The target was a putative bacterial pterin-4-alpha-carbinolamine dehydratase.

Target sequence: MVGRRGQEGAMAADEDTIEPPHGWELTGDRLHRELEFADFTEAFAFMTRVAAEAERMDHHPDWSNSYNTVTIDLVSHDAGGLTSRDQALAEAINSLVDAPDDV

Starting antibody Fv, with heavy (HC) and light (LC) chains each numbered sequentially: VH: EVQLVQSGAEVKKPGASVKVSCKASGYTFTKSYMSWVRQAPGQRLEWMGYINPSSGETKYNEKFTGRVTITRDTSASTAYMELSSLRSEDTAVYYCARDKPSSAYSLNGVFDYWGQGTLVTVSS VL: DIQMTQSPSSLSASVGDRVTITCRASQDVDGLVNWYQQKPGKAPKLLLYYMGKLQSGVPSRFSGSGSGTDYTLTISSLQPEDFATYFCQQALVAPYTFGGGTKVEIK

The two are predicted to dock like this:
Amino acid sequence: MVGRRGQEGAMAADEDTIEPPHGWELTGDRLHRELEFADFTEAFAFMTRVAAEAERMDHHPDWSNSYNTVTIDLVSHDAGGLTSRDQALAEAINSLVDAPDDV
Amino acid sequence: EVQLVQSGAEVKKPGASVKVSCKASGYTFTKSYMSWVRQAPGQRLEWMGYINPSSGETKYNEKFTGRVTITRDTSASTAYMELSSLRSEDTAVYYCARDKPSSAYSLNGVFDYWGQGTLVTVSS
Amino acid sequence: DIQMTQSPSSLSASVGDRVTITCRASQDVDGLVNWYQQKPGKAPKLLLYYMGKLQSGVPSRFSGSGSGTDYTLTISSLQPEDFATYFCQQALVAPYTFGGGTKVEIK
Repeated sequence: MVGRRGQEGAMAADEDTIEPPHGWELTGDRLHRELEFADFTEAFAFMTRVAAEAERMDHHPDWSNSYNTVTIDLVSHDAGGLTSRDQALAEAINSLVDAPDDV
Repeated sequence: EVQLVQSGAEVKKPGASVKVSCKASGYTFTKSYMSWVRQAPGQRLEWMGYINPSSGETKYNEKFTGRVTITRDTSASTAYMELSSLRSEDTAVYYCARDKPSSAYSLNGVFDYWGQGTLVTVSS
Repeated sequence: DIQMTQSPSSLSASVGDRVTITCRASQDVDGLVNWYQQKPGKAPKLLLYYMGKLQSGVPSRFSGSGSGTDYTLTISSLQPEDFATYFCQQALVAPYTFGGGTKVEIK
């Protein structure tokens, strides 16, 4: 594959070497993350804040909620795989919570 | 016990800059975002921005973009807010405030502990 | 930016009274409203977050309700230590914005 958006900012766009943003797992053609909150109120508050970001960015997750757990998959359905919009939304979601500890 | 201790009051001339410090103790400094909020006399509270002390990532209220810089020193458990090109309307009490931690996450925009405040007076 | 409008700007009440303070957001904030108490010369103190969740150490006489754009702080039986200014704040999106405050004074 060619370099990434080569023209868009110094990132290599080699599809088979794309690293997911921290806290996200590359699962097939999707970025996947599961989050567990203290209770439903905090989980739903998080989802509500993600929804506001998704609308602003015009890019929406495939996701579900079970009590205090939120499961998120990011993919660009119109492209049949991942795009920079998925990475941007993953990073916006990370900014709503502490990054997972790298240790 | 969680404490946020801020630097002392400052008197500045228009056009100068001020840097306010906020030393945190009683919790793991890098596990919660830190926000800065100001209150001018008789006015509402205004959120200025936050820092993720782990990564150093910041977000600013657009009202202050270009004049405010938020930084931290993780080894000193201290956050800083610098406001430049001061005007008389910047006279206010400046607070640091912790974004409430819960489980492994920060509830950004929920401010559970506040510093004592730092009065900055800008007068000619 | 989401504007938060509080009413009333001030009220006078007696110990034991039920006090109600309202806050209106310029757009839906979907329950993501926090409430703070501030006494003269002191920093704000968090009372409630996400509409009705009580911060640790805050007495149960404080409660919150609302939906959409309209939110209410209720103090069920006013105590002497409750004479203060109260602020709402939306936590849906940055910039996080505060109401203008409601000063609760002794009658």

Every structure and outcome here was predicted by a model, so each is plausible but untested.

## Variant 1

We begin with HC S103K, LC Y50W and LC V93I, which together were expected to hurt. LC Y50 had rested against target T41, E42 and A45, while the other two positions only grazed the surface. Tryptophan may have been too bulky there, but the model could not place this variant reliably. The starting antibody remained the working design.

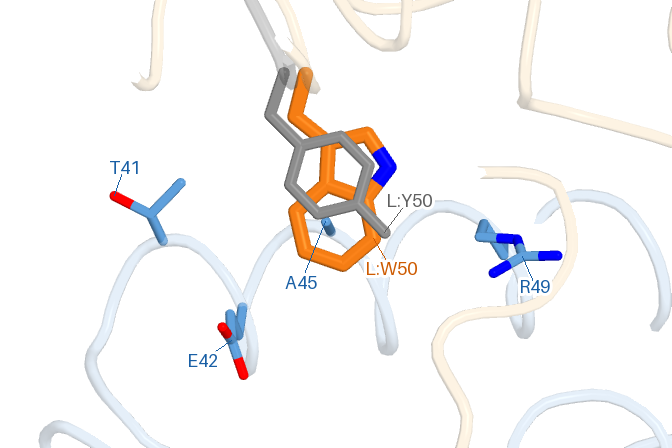
LC Y50W beside target T41, E42 and A45, with the old side chain gray, the new one orange and target residues blue. In every panel, a dashed line is a polar contact in that particular model; the text goes by what most predictions agree on, which may be fewer bonds.

## Variant 2

HC E57D, HC Y105H and LC L92P made a far poorer predicted binder. All three positions had made contact: HC E57 hydrogen-bonded to target S95, HC Y105 lay against target L35, E36, F37 and V97, and LC L92 met target T48 and A52. With no dependable structure afterward, we cannot say which swap mattered.

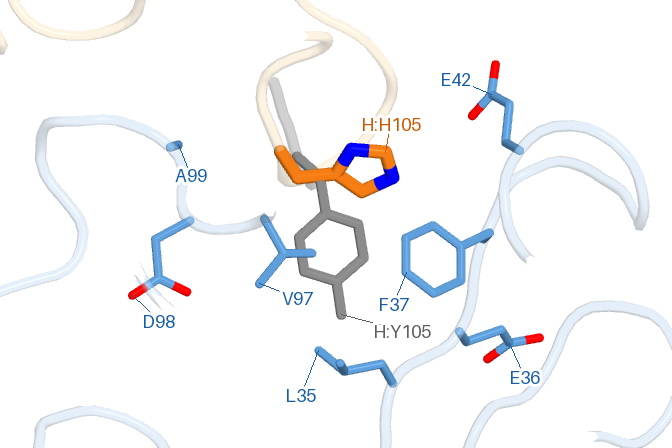
HC Y105H near target L35, E36, F37 and V97.

## Variant 3

With HC Y33R, HC Y105G and LC A91V, the antibody was more likely to bind, by the model. In CDR-H1, tyrosine had simply leaned on target D98. The positive arginine formed a salt bridge with it and hydrogen-bonded to the backbone of target S95, although HC E57 and HC N108 lost their bonds to that serine.

Glycine gave up the ring's broad packing in CDR-H3, but neighboring HC A104 now paired backbones with target E36 and touched target F37, perhaps because the loop could bend more freely. The backbone of LC V91 also bonded to target R49. All three swaps entered the working design, sharing the credit.

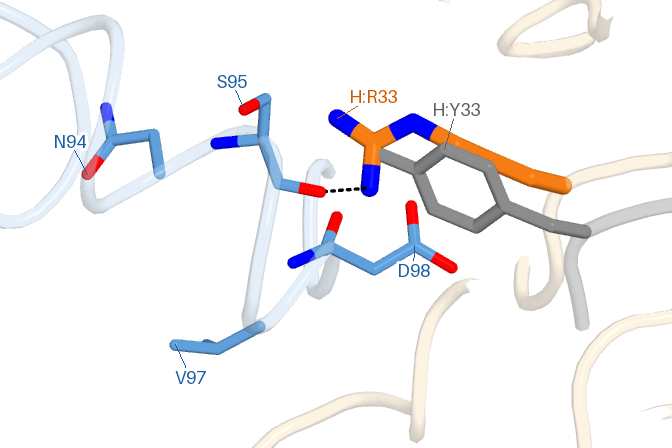
HC Y33R with target N94, S95, V97 and D98.

## Variant 4

Next came HC S106D and LC Y96R, a pair expected to hurt badly. HC S106 had paired backbones with target V97, and LC Y96 had hydrogen-bonded to target R49. No trustworthy arrangement emerged, but charge repulsion is a reasonable guess: aspartate near acidic target E42 and D98, and arginine facing target R49.

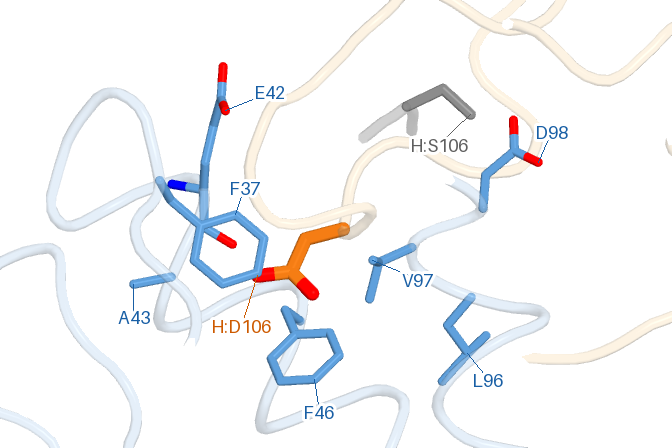
HC S106D, laid onto the earlier design's pose, near target E42, V97 and D98.

## Variant 5

Three adjacent CDR-H3 swaps, HC G105A, HC S106R and HC L107I, gave a much poorer predicted binder. Alanine gained packing against target F37 and V97, but arginine lost serine's backbone pairing with target V97, and isoleucine only brushed target E42, where leucine had packed. HC S103 and HC A104 also lost their bonds to target E36. The extra packing apparently could not make up for those hydrogen bonds.

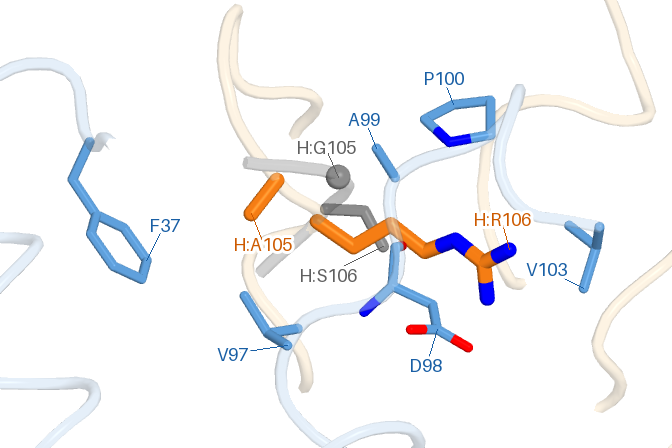
HC S106R and HC G105A beside target F37, V97 and D98.

## Variant 6

HC G105S, HC L107P and LC V91P left the antibody far less likely to bind, by the model, which found no convincing placement. Previously, HC G105 had skimmed target V97, HC L107 had met target E42, and the LC V91 backbone had bonded to target R49. Proline restricts the backbone, so either CDR3 loop may have been distorted.

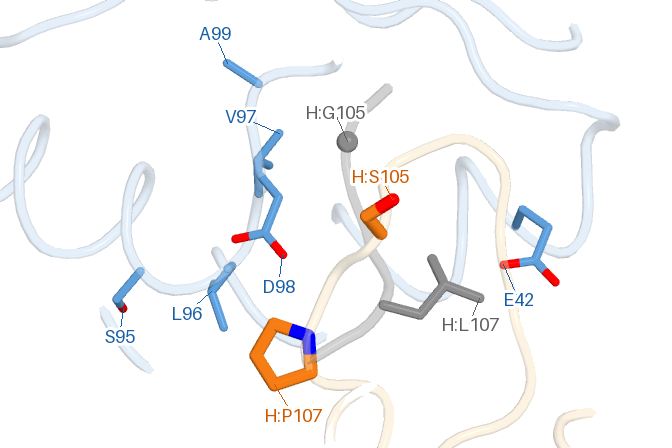
HC L107P and HC G105S near target E42, L96 and V97.

## Variant 7

HC R33Y, HC N108P and LC V91F were expected to help, and were carried forward. The restored tyrosine surrendered the salt bridge to target D98 and settled against target P100, as did HC P53. Target D101 gained a backbone pairing with HC T30 and a salt bridge with HC K31, while CDR-H3's bonds to target E36 disappeared.

HC P108 preserved asparagine's backbone bond to target R49 and its packing on target L96, so this position evidently tolerated a rigid residue. LC F91 kept its own backbone bond to target R49 and added packing, as aromatic rings often do against arginine.

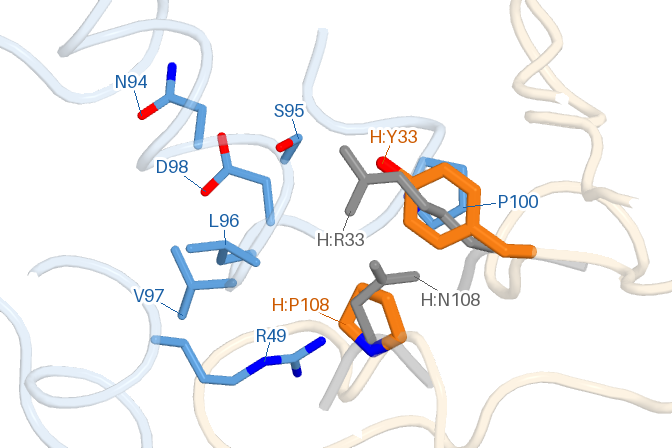
HC R33Y and HC N108P with target R49, L96, D98 and P100.

## Variant 8

The combination of HC L107P, HC P108T and LC D30F was a far poorer predicted binder. HC P107 made only glancing contacts, like the leucine before it, and LC F30 met target T48 as aspartate had. Threonine kept the backbone bond to target R49 but lost the packing on target L96. Elsewhere, HC T30 released target D101 and LC F91 stopped packing against target R49, suggesting a wider shift.

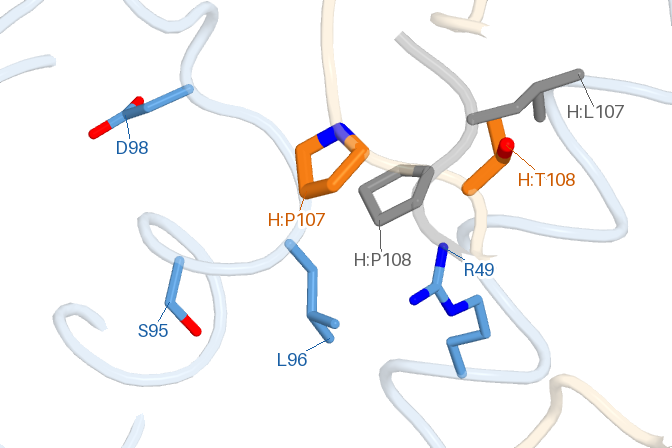
HC P108T and HC L107P near target R49 and L96, with the old binder laid onto the new pose.

## Variant 9

HC S54T, LC Y50I and LC K53Y produced a better predicted binder, which became the working design. In CDR-H2, threonine retained serine's packing on target P100 and D101 and added a hydrogen bond to the target P100 backbone. In CDR-L2, the smaller isoleucine still covered target E42 and A45 but let go of T41. LC Y53 exchanged lysine's salt bridges to target D39 and E42 for packing on both, plus hydrogen bonds to target D39 and T41. Any of the three could have driven the gain.

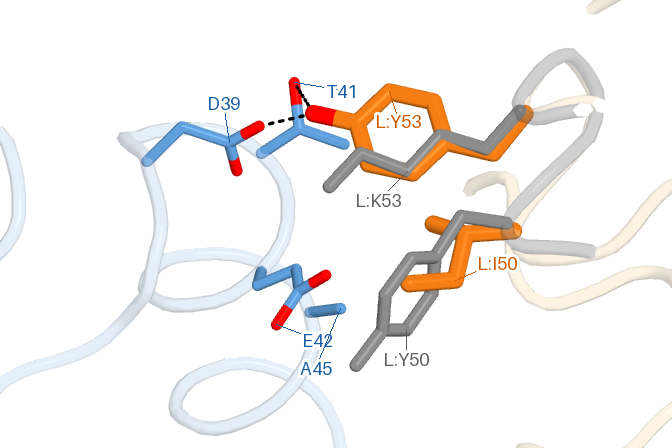
LC K53Y and LC Y50I beside target D39, T41, E42 and A45.

## Variant 10

LC L32N and LC Y53K made binding more likely, by the model, and both were kept. In CDR-L1, leucine had packed against target A45, T48 and R49; asparagine stayed against R49 and hydrogen-bonded to T48. Lysine recovered the salt bridges to target D39 and E42, a natural match for that acidic patch. Meanwhile, LC I50 reached target T41 and LC L92 reached target R49. Notice that LC Y53 had arrived with an improvement, yet proved dispensable.

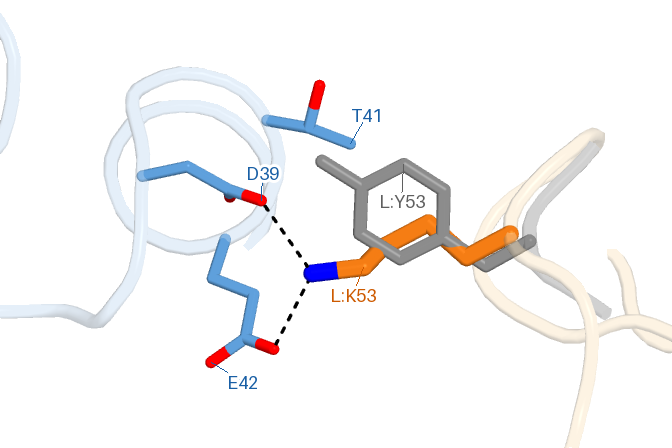
LC Y53K facing target D39, T41 and E42.

## Variant 11

HC S106V, LC I50Y and LC K53R were expected to hurt considerably. Valine kept the backbone pairing with target V97 but, lacking a hydroxyl, lost serine's bond to the target D98 backbone. Arginine maintained the salt bridges, though neither CDR-L2 residue still packed on target E42. Target R49 gained a bond from LC N32 but lost those from the HC P108 and LC F91 backbones, possibly a costly trade.

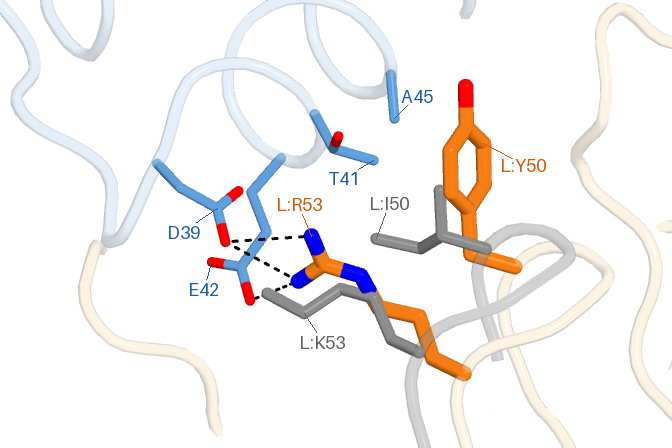
LC K53R and LC I50Y with target D39, T41, E42 and A45.

## Variant 12

Pairing HC S103G with LC N32L yielded a much poorer predicted binder. Glycine lost serine's hydrogen bond to the target A38 backbone, and leucine replaced the bond to target T48 with packing. CDR-H3 found other hydrogen bonds, but HC A104 left target F37, and HC T30 and HC T54 left target D101. Either small polar side chain may have helped seat the antibody.

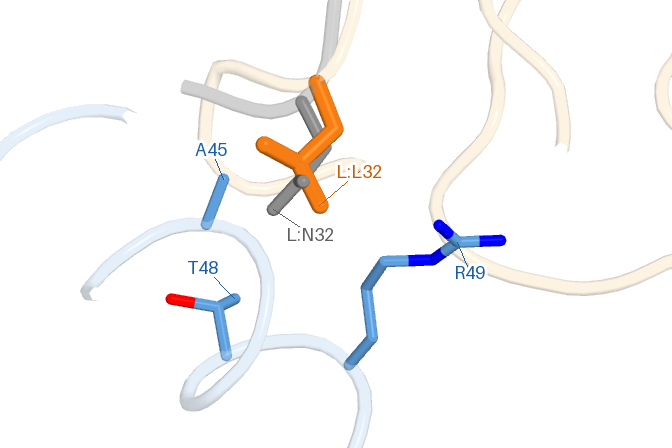
LC N32L beside target A45, T48 and R49.

## Variant 13

With HC Y33R, HC N52H and HC G105S, binding was far less likely, by the model. HC Y33 and HC N52 had both rested on target P100. Arginine instead bonded to the target backbone at N94, S95 and V97, histidine turned to target A99, and serine packed on target V97, which glycine had only skimmed. HC P53 also left target P100. That same arginine had been part of a gain in variant 3, so its value probably depended on its surroundings.

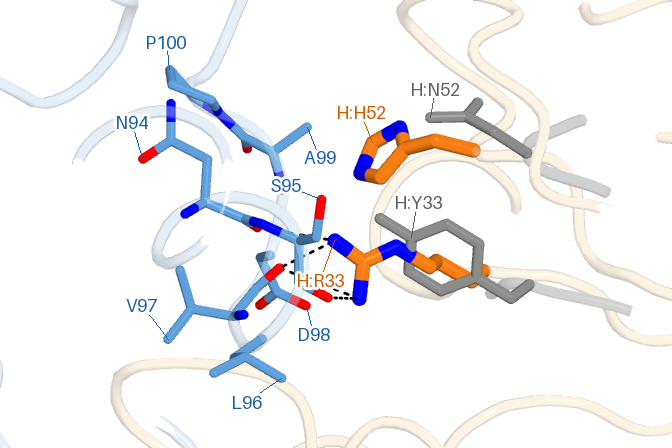
HC Y33R and HC N52H along target N94 through P100.

## Variant 14

HC P53W, HC T54N and HC S103V were expected to hurt. Tryptophan found no lasting contact where proline had met target P100, and asparagine lost threonine's packing on target D101. Valine traded the hydrogen bond to target A38 for packing on target F37 and A38. HC Y33 and HC N52 slipped off target P100 too, suggesting that the reshaped CDR-H2 no longer fitted around it.

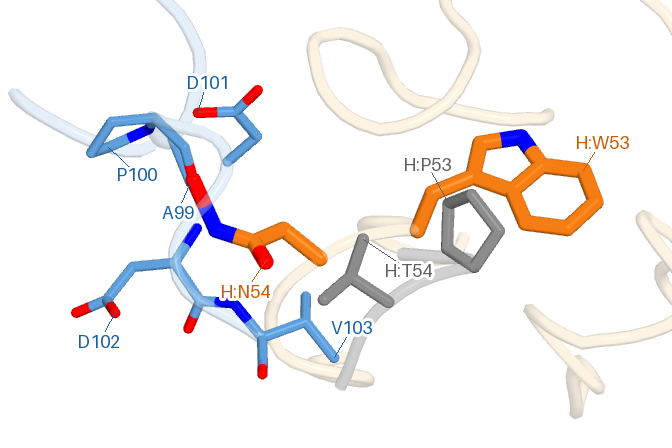
HC T54N and HC P53W near target P100, D101 and D102.

## Variant 15

HC Y33F, HC A104S and LC L92I made a far poorer predicted binder, conservative though they looked. Phenylalanine sat on target S95 and D98 instead of P100, serine bonded to target E36 instead of packing on F37, and isoleucine lost leucine's contact with target T48. HC T30 and HC K31 both released target D101, which may explain much of the drop.

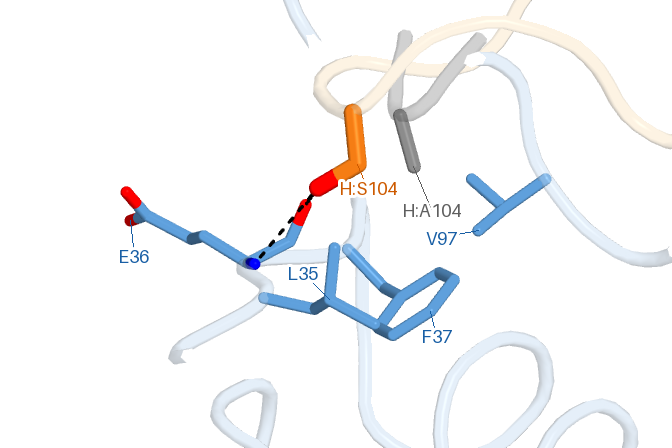
HC A104S beside target L35, E36, F37 and V97.

## Variant 16

HC P108I, LC D30F and LC F91P left the antibody much less likely to bind, by the model. The first two swaps preserved their positions' contacts, with target R49 and L96 and with target T48, respectively. LC P91, however, lost both the backbone bond and the packing at target R49. That made it the leading suspect, although it was never tested alone and bonds to target D98 and D101 also vanished.

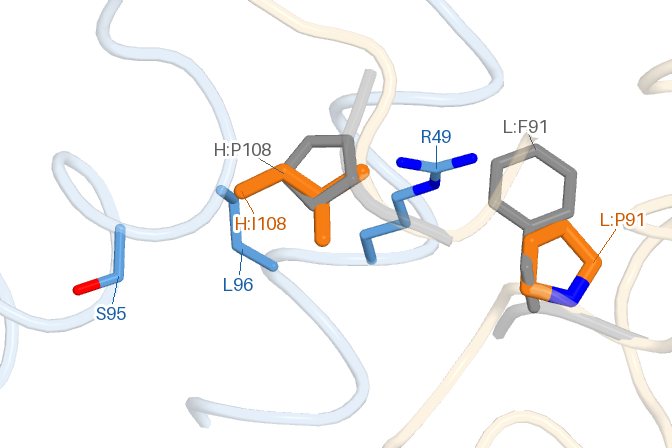
HC P108I and LC F91P with target R49, S95 and L96.

## The final design

The overall best was variant 10, a far better predicted binder than the start, with a confidently modelled interface. It carried HC S54T, Y105G and N108P, together with LC L32N, Y50I and A91F.

Final sequence: VH: EVQLVQSGAEVKKPGASVKVSCKASGYTFTKSYMSWVRQAPGQRLEWMGYINPTSGETKYNEKFTGRVTITRDTSASTAYMELSSLRSEDTAVYYCARDKPSSAGSLPGVFDYWGQGTLVTVSS VL: DIQMTQSPSSLSASVGDRVTITCRASQDVDGNVNWYQQKPGKAPKLLLYIMGKLQSGVPSRFSGSGSGTDYTLTISSLQPEDFATYFCQQFLVAPYTFGGGTKVEIK

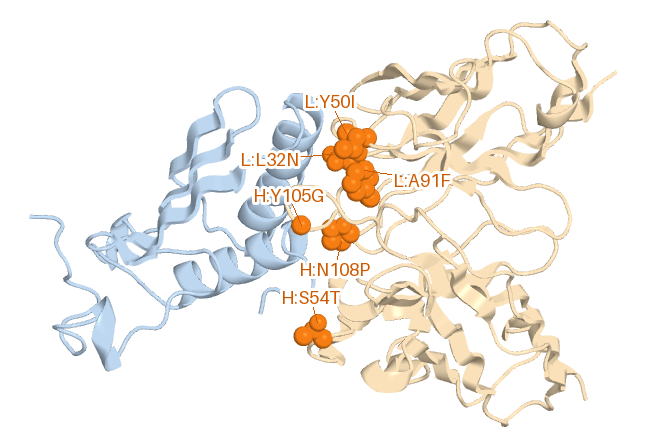
The whole final complex, with the target pale blue, the binder pale orange and side chains changed from the start as orange spheres.

So what did this target want? Swaps always came in groups, so these lessons are inferences. Around target R49, the predictions favored an aromatic LC F91, a hydrogen-bonding LC Y96, and backbone bonds from LC F91 and HC P108. Nearby target T48 suited polar LC N32 and hydrophobic LC L92. The acidic target D39 and E42 suited positive LC K53, with compact, hydrophobic LC I50 alongside.

On the heavy chain, the predictions favored HC Y33, N52 and P53 around target P100, with HC T30, T54 and positive K31 holding target D101. They also favored small residues from HC 103 to 106, with a serine at each end bonding to the target's backbone.

They disfavored combinations that put a charge at HC 106 or LC 96, proline at HC 107 or LC 91, or bulk at HC 53. Above all, once the hold on target P100 and D101 had formed, every variant that broke the backbone pairing with D101 was a poorer predicted binder, whatever it gained elsewhere.